The target is a polymerase nucleotidyl transferase domain-containing protein from Nitrospirota.

Target sequence: MAAEPILVRTFSDLITDFNRRSVAYALAGGWAYSALVEPRSTTDIDLLILLDPPSREQIQALVSSLFDSTIIHPNPMALQGISIWRIVGIRSGQEVVIDFLLADSAYLRTALERRHTVPFGALQVPMLSIEDLVILKMVAGRLQDRADLEKIRTRQTDVR

Starting minibinder: SLRRFIEELEDLVRDLREEFEEFEEERGDGGINVERVRERLEEFIESLRELLEEADDDDDDDDR

Predicted structure:
């Protein structure tokens, strides 16, 4: 399978920059699945992040060094009780999507506190626990999330 | 709606309870503690119930 060099480079730079700046975040979504379960391709970057209070200006400041330009919605979206702020960044003529899941509920803040650092290639990545990743995938309910959950369930069954 | 979503999650917790008994007998390759998933899902549902209580103050269910 061909590599996704702009997405991978953006991911690496994002993690490096956020770690250097001590941002309170944890990797979620397809990148977290790839790290904790099994490799698979993914199309965007999903992070659980604590911003207090969140603002579009803060989001812009977090990502502006990664992109030539950005499109950031004026407000976060609400999906199944989770607030998500999406960024579409242009880097070297290509689009990269980042979704910030805002840790704005008791559960999400506690899930962020449960994060642990794992090696992922040359990076040290704050990662959701596998159990919290499973819950966020259940809540999101997208086709890819359901496929990921079924694979996780099948692995548990196959071990028996 | 948020109410329907909560009901779906409550059904999921019930289904996981049945599967949890099966998974607790298995030693997976160290990936998932199913009882922990159930507990945390209940925490998430409670956060949603708080949102639903706020929405229900604005609803008029007597029209149905």
């Amino acid at each position: 399978m061909a590599a996704e060099p702009i997405l991978v480079r953006t991911f690496s730079d994002l993690i490096t920059d956020f770690n250097r700046r001590s941002v309170a975040y944890a990797l979620a979504g397809g990148w977290a699945y790839s790290a904790l379960v099994e490799p698979r391709s993914t199309t965007d970057i999903d992070l659980l992040i604590l911003l207090d209070p969140p603002s579009r200006e803060q989001i812009q400041a977090l990502v502006s060094s990664l992109f030539d330009s950005t499109i950031i919605h004026p407000n976060p979206m609400a999906l199944q009780g989770i607030s998500i702020w999406r960024i579409v960044g242009i880097r070297s003529g290509q689009e990269v999507v980042i979704d910030f899941l805002l840790a704005d509920s008791a559960y999400l803040r506690t899930a962020l506190e449960r994060r642990h650092t794992v090696p992922f290639g040359a990076l040290q990545v704050p990662m959701l626990s596998i159990e919290d990743l499973v819950i966020l995938k259940m809540v999101a309910g997208r086709l890819q999330d359901r496929a990921d959950l079924e694979k996780i369930r099948t692995r548990q069954t196959d071990v028996r | 709606s948020l109410r329907r979503f909560i009901e779906e999650l409550e059904d999921l917790v019930r289904d996981l309870r049945e599967e949890f008994e099966e998974f607790e007998e298995e030693r997976g390759d160290g990936g998932i503690n199913v009882e922990r998933v159930r507990e945390r899902l209940e925490e998430f549902i409670e956060s949603l119930r708080e949102l639903l209580e706020e929405a229900d103050d604005d609803d008029d269910d007597d029209d149905r």

All structures and binding outcomes here are computed predictions, and none comes from an experiment.

What does p.Glu22Ile/p.Arg40Met/p.Phe44Trp do to the starting binder, whose helices have no reliably placed contacts? The predicted effect is negative, and the start remains the baseline. This candidate finds no convincing position either, so contacts cannot explain the decline.

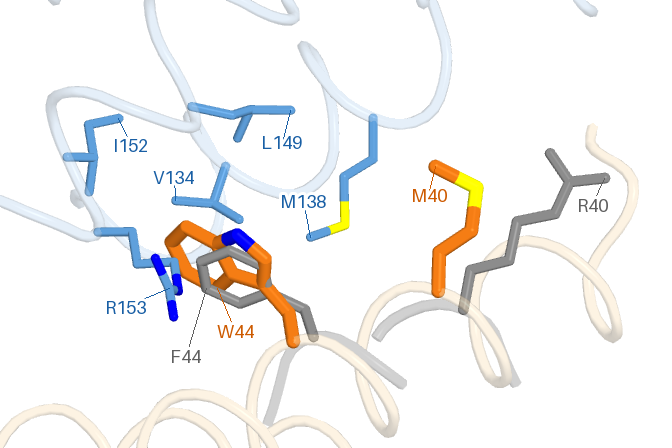
Binder mutations p.Arg40Met/p.Phe44Trp, with old side chains in gray overlaid on the new pose, new ones in orange, and target residues including Met138 and Leu149 in blue. The close-ups each come from a single predicted structure, whose polar contacts are dashed; the text follows the consensus of the predictions, so the two can differ.

What about p.Asp29Asn, which neutralizes a loop residue with no established partner? The prediction hardly moves. Removing this charge alone leaves the binder's placement uncertain.

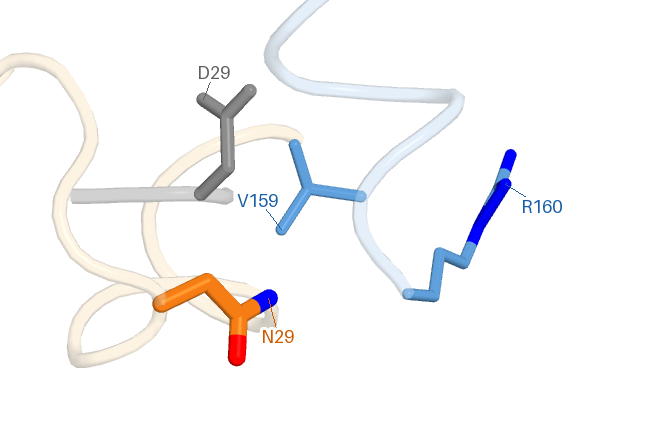
An overlay of p.Asp29Asn near target Val159 and Arg160.

How does p.Arg17Leu/p.Glu22Asp/p.Arg27Asp fare, changing helix and loop residues that also lack defined contacts? Expected affinity stays about level. There is still no dependable model of the complex, and the baseline stands.

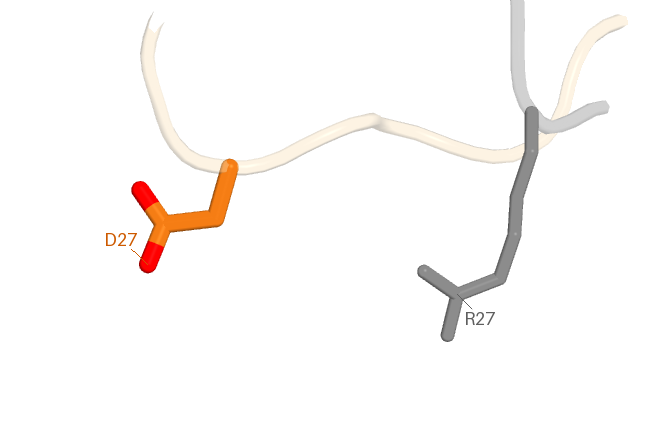
An overlay of p.Arg27Asp, with no target residue near enough to draw.

And if that same unplaced loop arginine changes alone, through p.Arg27Val? The modelled interaction gets much stronger, and this candidate becomes the baseline. The binder now has a defined position, with Val27 against target Arg153. The old arginine may have repelled that target residue, but aspartate brought no gain in the preceding combination, so valine's compact, uncharged shape probably matters too.

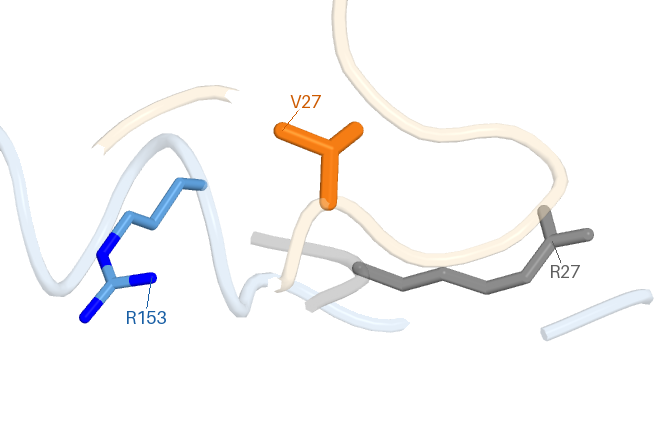
An overlay of p.Arg27Val beside target Arg153.

Does p.Leu51Gln matter, at a second-helix position with no consistent target contact? The predicted effect is neutral, and leucine stays. Gln51 grazes target Gly81 and Ser105, while contacts elsewhere are traded: binder Phe20 reaches target Met138, for example, but binder Glu26 loses its salt bridge to target Arg153.

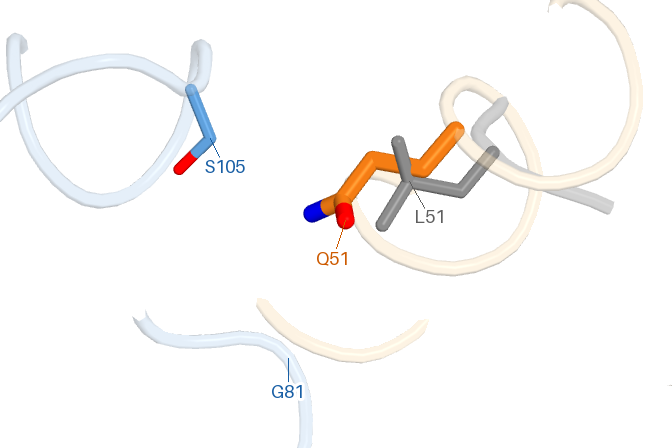
The p.Leu51Gln site with target Gly81 and Ser105.

What happens with p.Gly31Trp, where the loop glycine has no lasting partner? It is expected to reduce affinity sharply. Trp31 does lie against target Val37, Ile130, Ile152 and Arg155, but binder Phe44 loses target Ile135 and binder Glu43 loses target Tyr107. The bulky ring seems to gain its contacts at the second helix's expense.

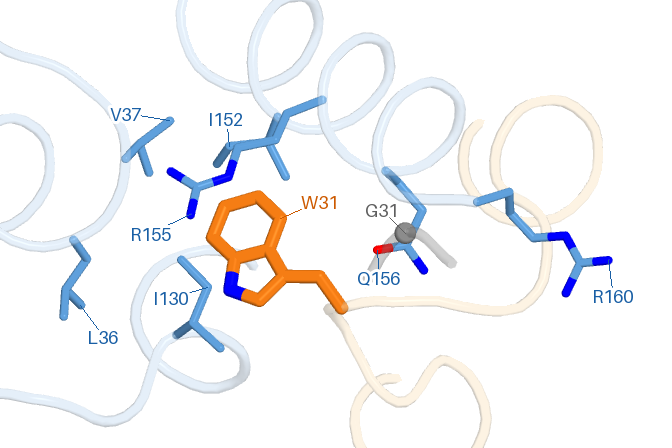
The p.Gly31Trp site among target residues including Val37, Ile130, Ile152 and Arg155.

What should we expect from p.Leu16Trp/p.Asp29Trp/p.Arg40Trp? Binder Leu16 rests on target Met138 and Val139, while Asp29 has no regular partner. Binder Arg40 touches target Glu131, Ile135 and the like-charged Arg114, hydrogen-bonds to Ser129 and forms a salt bridge with Asp132. The predicted effect is strongly negative, and the binder can no longer be placed reliably. Crowding at position 16 or 40 is plausible, though no single mutation can be blamed.

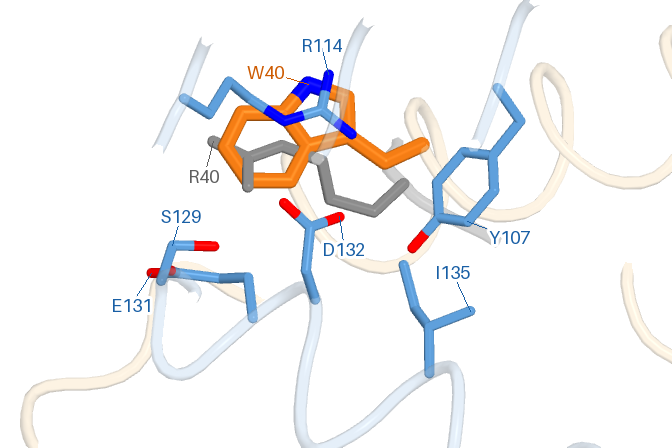
The p.Arg40Trp site facing target Arg114, Glu131, Asp132 and Ile135.

Binder Glu26 pairs with target Arg153 but sits near the target's negative Glu150, so what does p.Glu26Phe do? Modelled binding is essentially unchanged. Phe26 hydrogen-bonds to Arg153 through its backbone, and losing an attraction along with a repulsion may roughly cancel out.

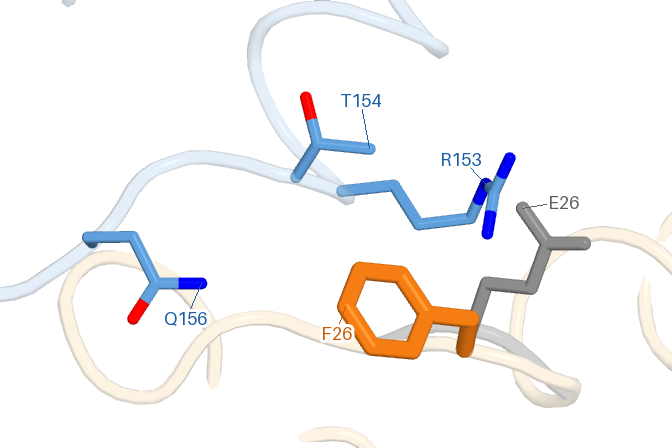
The p.Glu26Phe site with target Arg153, Thr154 and Gln156.

How does a small polar replacement for that salt-bridging glutamate, p.Glu26Ser, compare with the baseline? The prediction is again level, and Glu26 stays. Ser26 rests against target Arg153. With such different side chains tolerated, the salt bridge appears dispensable.

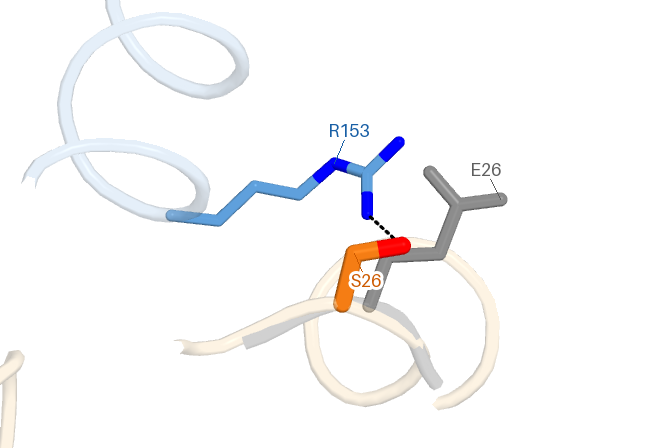
The p.Glu26Ser site next to target Arg153.

What follows from p.Ser47Asp, where the second-helix serine hydrogen-bonds to the backbone of target Tyr107? Expected affinity barely changes, and the mutation is not kept. Asp47 touches target Ser105, Ala106 and Tyr107, hydrogen-bonding to the serine and to the backbone of the others. The cost of taking water away from a carboxylate may offset those bonds.

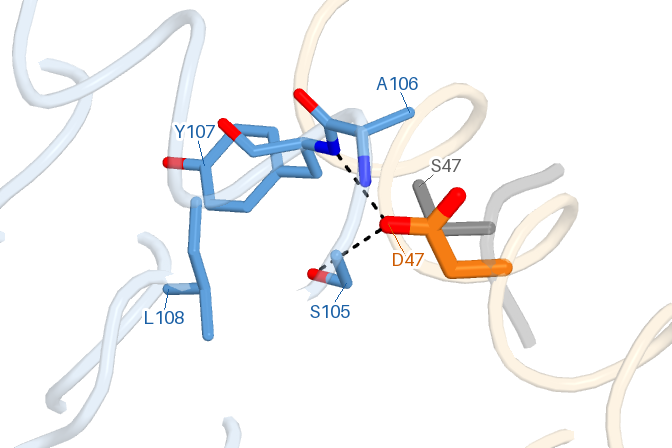
The p.Ser47Asp site beside target Ser105, Ala106 and Tyr107.

Binder Gly28 only brushes target Arg153, so what comes of p.Gly28Asp? No appreciable change is predicted, and glycine remains. The aspartate skims target Arg153 and Thr154 without forming a salt bridge, which may be why its charge adds little.

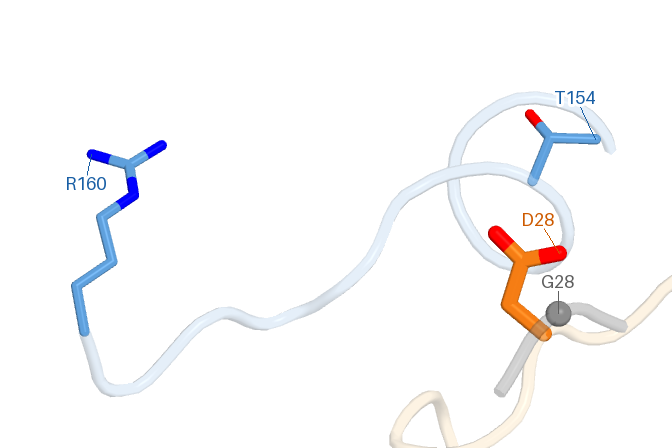
The p.Gly28Asp site with target Thr154 and Arg160.

What does p.Val27Tyr do where the loop valine leans on target Arg153? The modelled interaction gets much weaker. Tyr27 still lies against Arg153, while binder Glu22 loses its backbone hydrogen bond to that residue. Neutral candidates lose this bond too, so the contacts do not explain the drop. The large ring may simply suit the loop poorly.

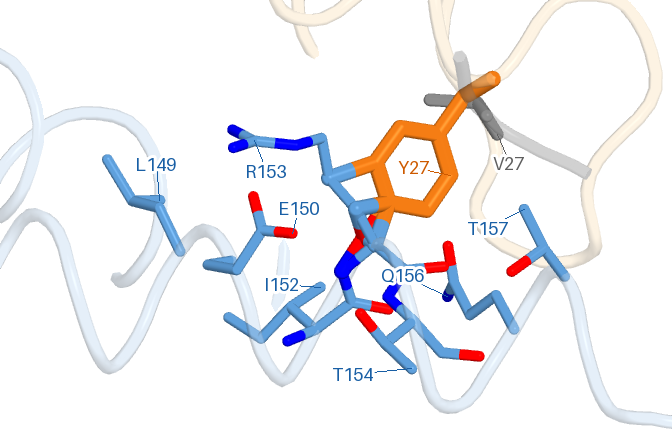
The p.Val27Tyr site with target Arg153 and its neighbors.

How does the loop respond to p.Asp29Trp/p.Gly30His/p.Gly31Trp? Of these binder residues, only Gly30 reaches the target, lightly, at Thr157 and Val159. This candidate is expected to reduce affinity greatly. Trp31 meets target Val37, Ile130, Ile152 and Arg155, but Trp29 and His30 find no stable partner. The binder shifts, parting its Leu16 from target Val139 and its Glu19 from target Met138. Both candidates carrying Trp31 fare badly, suggesting that the loop needs glycine's small size or flexibility there.

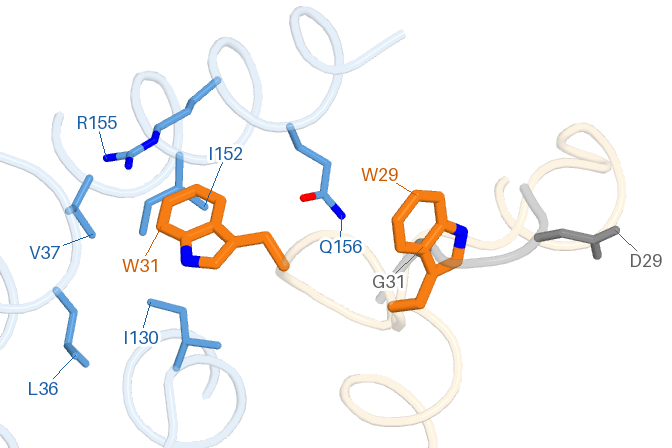
An overlay of p.Asp29Trp/p.Gly31Trp with target residues including Val37, Ile130 and Ile152.

What is the result of p.Glu26Asp/p.Asp29Gln/p.Arg40Ala? Recall that binder Glu26 pairs with target Arg153, binder Asp29 is unengaged, and binder Arg40 bridges to target Asp132 close to target Arg114. The predicted effect is positive, and all three mutations join Val27 in the new baseline. Ala40 sits on target Ile135, while the backbones of Asp26 and Gln29 hydrogen-bond to target Arg153 and Gln156, respectively. Binder Glu25 and Gly30 also gain backbone bonds, although binder Arg36 loses its salt bridge to target Glu131. Relief of repulsion near Arg114 and a better-seated loop could both contribute, but their effects cannot be separated.

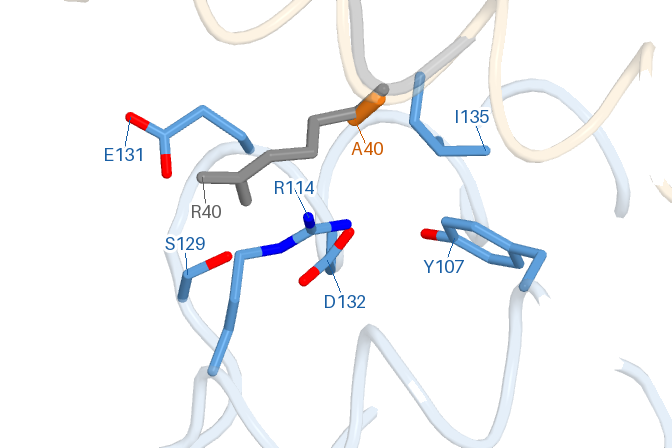
The p.Arg40Ala site facing target Arg114, Asp132 and Ile135.

What about p.Phe23Arg/p.Asp26Lys/p.Phe44Arg? Binder Phe23 nestles among target Val134, Met138, Leu149 and Arg153, binder Asp26 bonds to that arginine through its backbone, and binder Phe44 covers target Ile82, Tyr107, Ile135 and Val139. The modelled interaction gets far weaker, leaving no trustworthy placement. Putting charges into largely hydrophobic sites is the likely cause, though Lys26 near Arg153 could add to it.

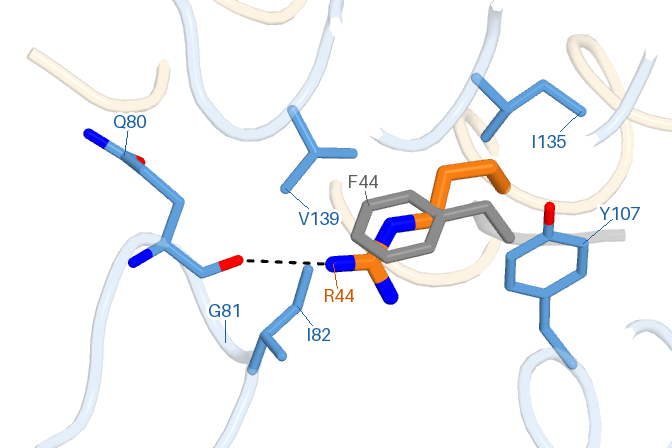
The p.Phe44Arg site among target Ile82, Tyr107, Ile135 and Val139.

How does p.Gln29Asn/p.Ile32Val/p.Ser47Asp compare? In the baseline, the Gln29 backbone bonds to target Gln156, Ile32 touches target Ile130 and Ile152, and Ser47 bonds to the backbone of target Tyr107. Predicted affinity is much the same, so the baseline holds. Asn29 hydrogen-bonds along target Arg155, Gln156 and Thr157, and Asp47 adds a bond to target Ser105, but Val32 retains only Ile152. Polar gains may be balanced by the lost hydrophobic contact, or may be worth little to begin with.

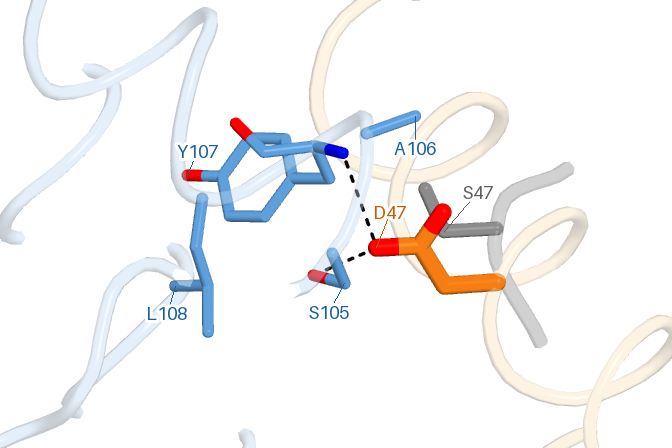
The p.Ser47Asp site along target Ser105 through Leu108.

What does p.Asp26Glu/p.Val27Arg/p.Ala40Arg, which restores three starting residues, bring? At present Asp26 bonds to target Arg153, Val27 just grazes it, and Ala40 touches target Ile135. A large negative effect is predicted. Arg40 regains its salt bridge to target Asp132, along with its closeness to target Arg114. Glu26 and Arg27 hold no lasting contacts, and the binder shifts. This fits the idea that arginines are unwelcome near the target's own, without isolating either position.

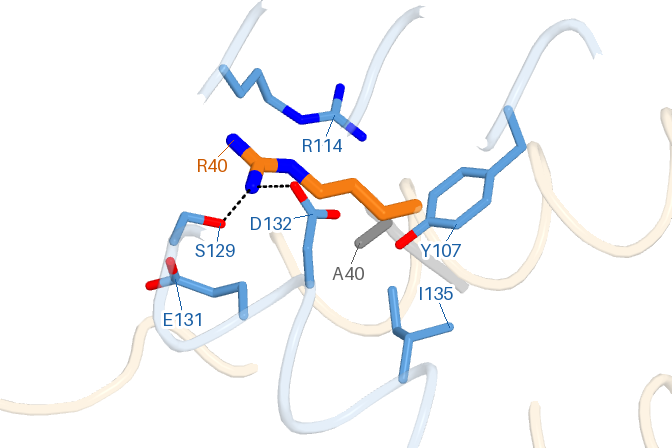
The p.Ala40Arg site with target Arg114, Ser129, Asp132 and Ile135.

How does p.Leu51Gln behave on this baseline, where the leucine still has no regular partner? The modelled interaction is about as strong as before, and the mutation is left out. Gln51 again only skims target Gly81 and Ser105, suggesting a position at the rim of the interface.

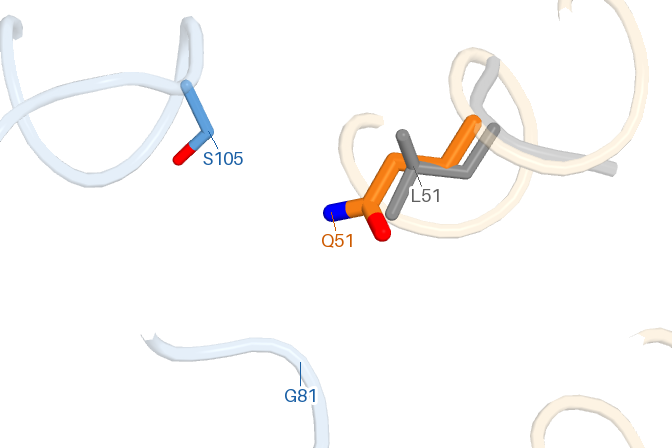
The p.Leu51Gln site near target Gly81 and Ser105.

What comes of p.Leu12Asn/p.Phe23Ile/p.Glu25Gln? Binder Leu12 touches target Gln80, Phe23 occupies the site around target Met138 and Leu149, and the Glu25 backbone bonds to target Arg153. The combination is expected to reduce affinity severely, and the binder's position becomes uncertain. Isoleucine may not fill the space left by the ring, and asparagine gives up leucine's nonpolar surface, but the share of each mutation is unknown.

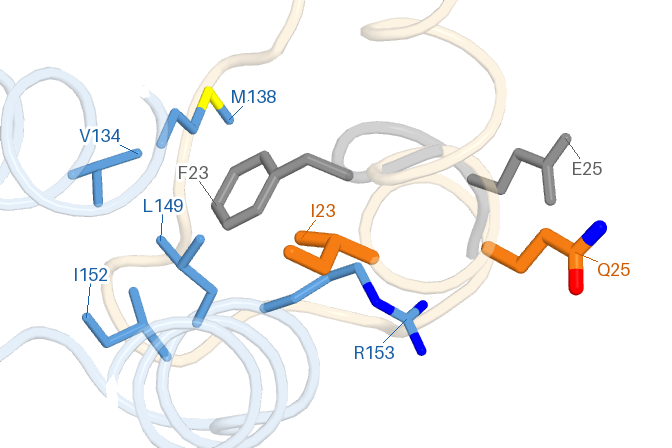
Mutations p.Phe23Ile/p.Glu25Gln laid onto the baseline pose, near target Val134, Met138, Leu149 and Arg153.

The best design overall is therefore p.Glu26Asp/p.Arg27Val/p.Asp29Gln/p.Arg40Ala, with a confidently modelled interface and much stronger predicted binding than the start.

Its sequence: SLRRFIEELEDLVRDLREEFEEFEEDVGQGGINVERVREALEEFIESLRELLEEADDDDDDDDR

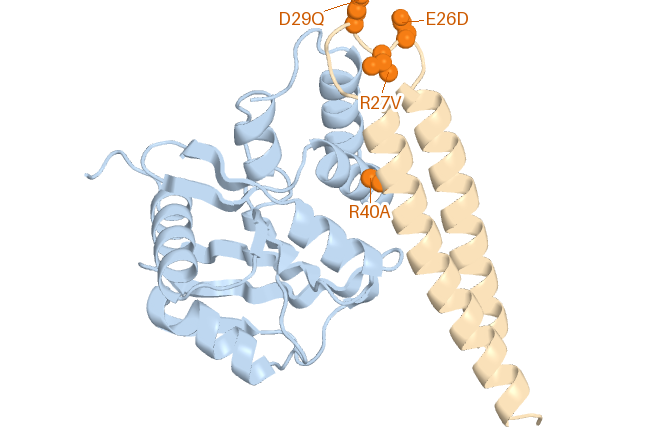
The whole final complex, with the target in pale blue, the binder in pale orange and side chains that differ from the start as orange spheres.

So what does this target want from a binder? The predictions favor a hydrophobic face spread across both helices. Binder Phe23 lies against target Val134, Met138 and Leu149, and binder Phe44 against target Ile82, Tyr107, Ile135 and Val139, supported by the binder's aliphatic Leu12, Leu16, Ile32 and Leu41. Keeping the phenylalanines looks prudent, although they are only ever changed alongside other residues. At the edge, binder Glu43 pairs with target Arg114 and binder Ser47 bonds to the backbone of target Tyr107.

The predictions also favor a compact, uncharged residue at binder position 27, where valine gives the only gain traceable to a single mutation. Less certainly, they favor a small residue at position 40, over target Ile135. The glycine-rich loop grips largely through its backbone, with binder residues 25, 26 and 28 to 30 hydrogen-bonding along target Arg153, Gln156 and Asp158.

On the binder, they disfavor arginine or tyrosine at 27, tryptophan at 31, and probably arginine at 40 or added charge and bulk within the hydrophobic face. Extra polar contacts around positions 47 and 51 bring no clear predicted benefit, so a new contact is not in itself a reason to keep a mutation.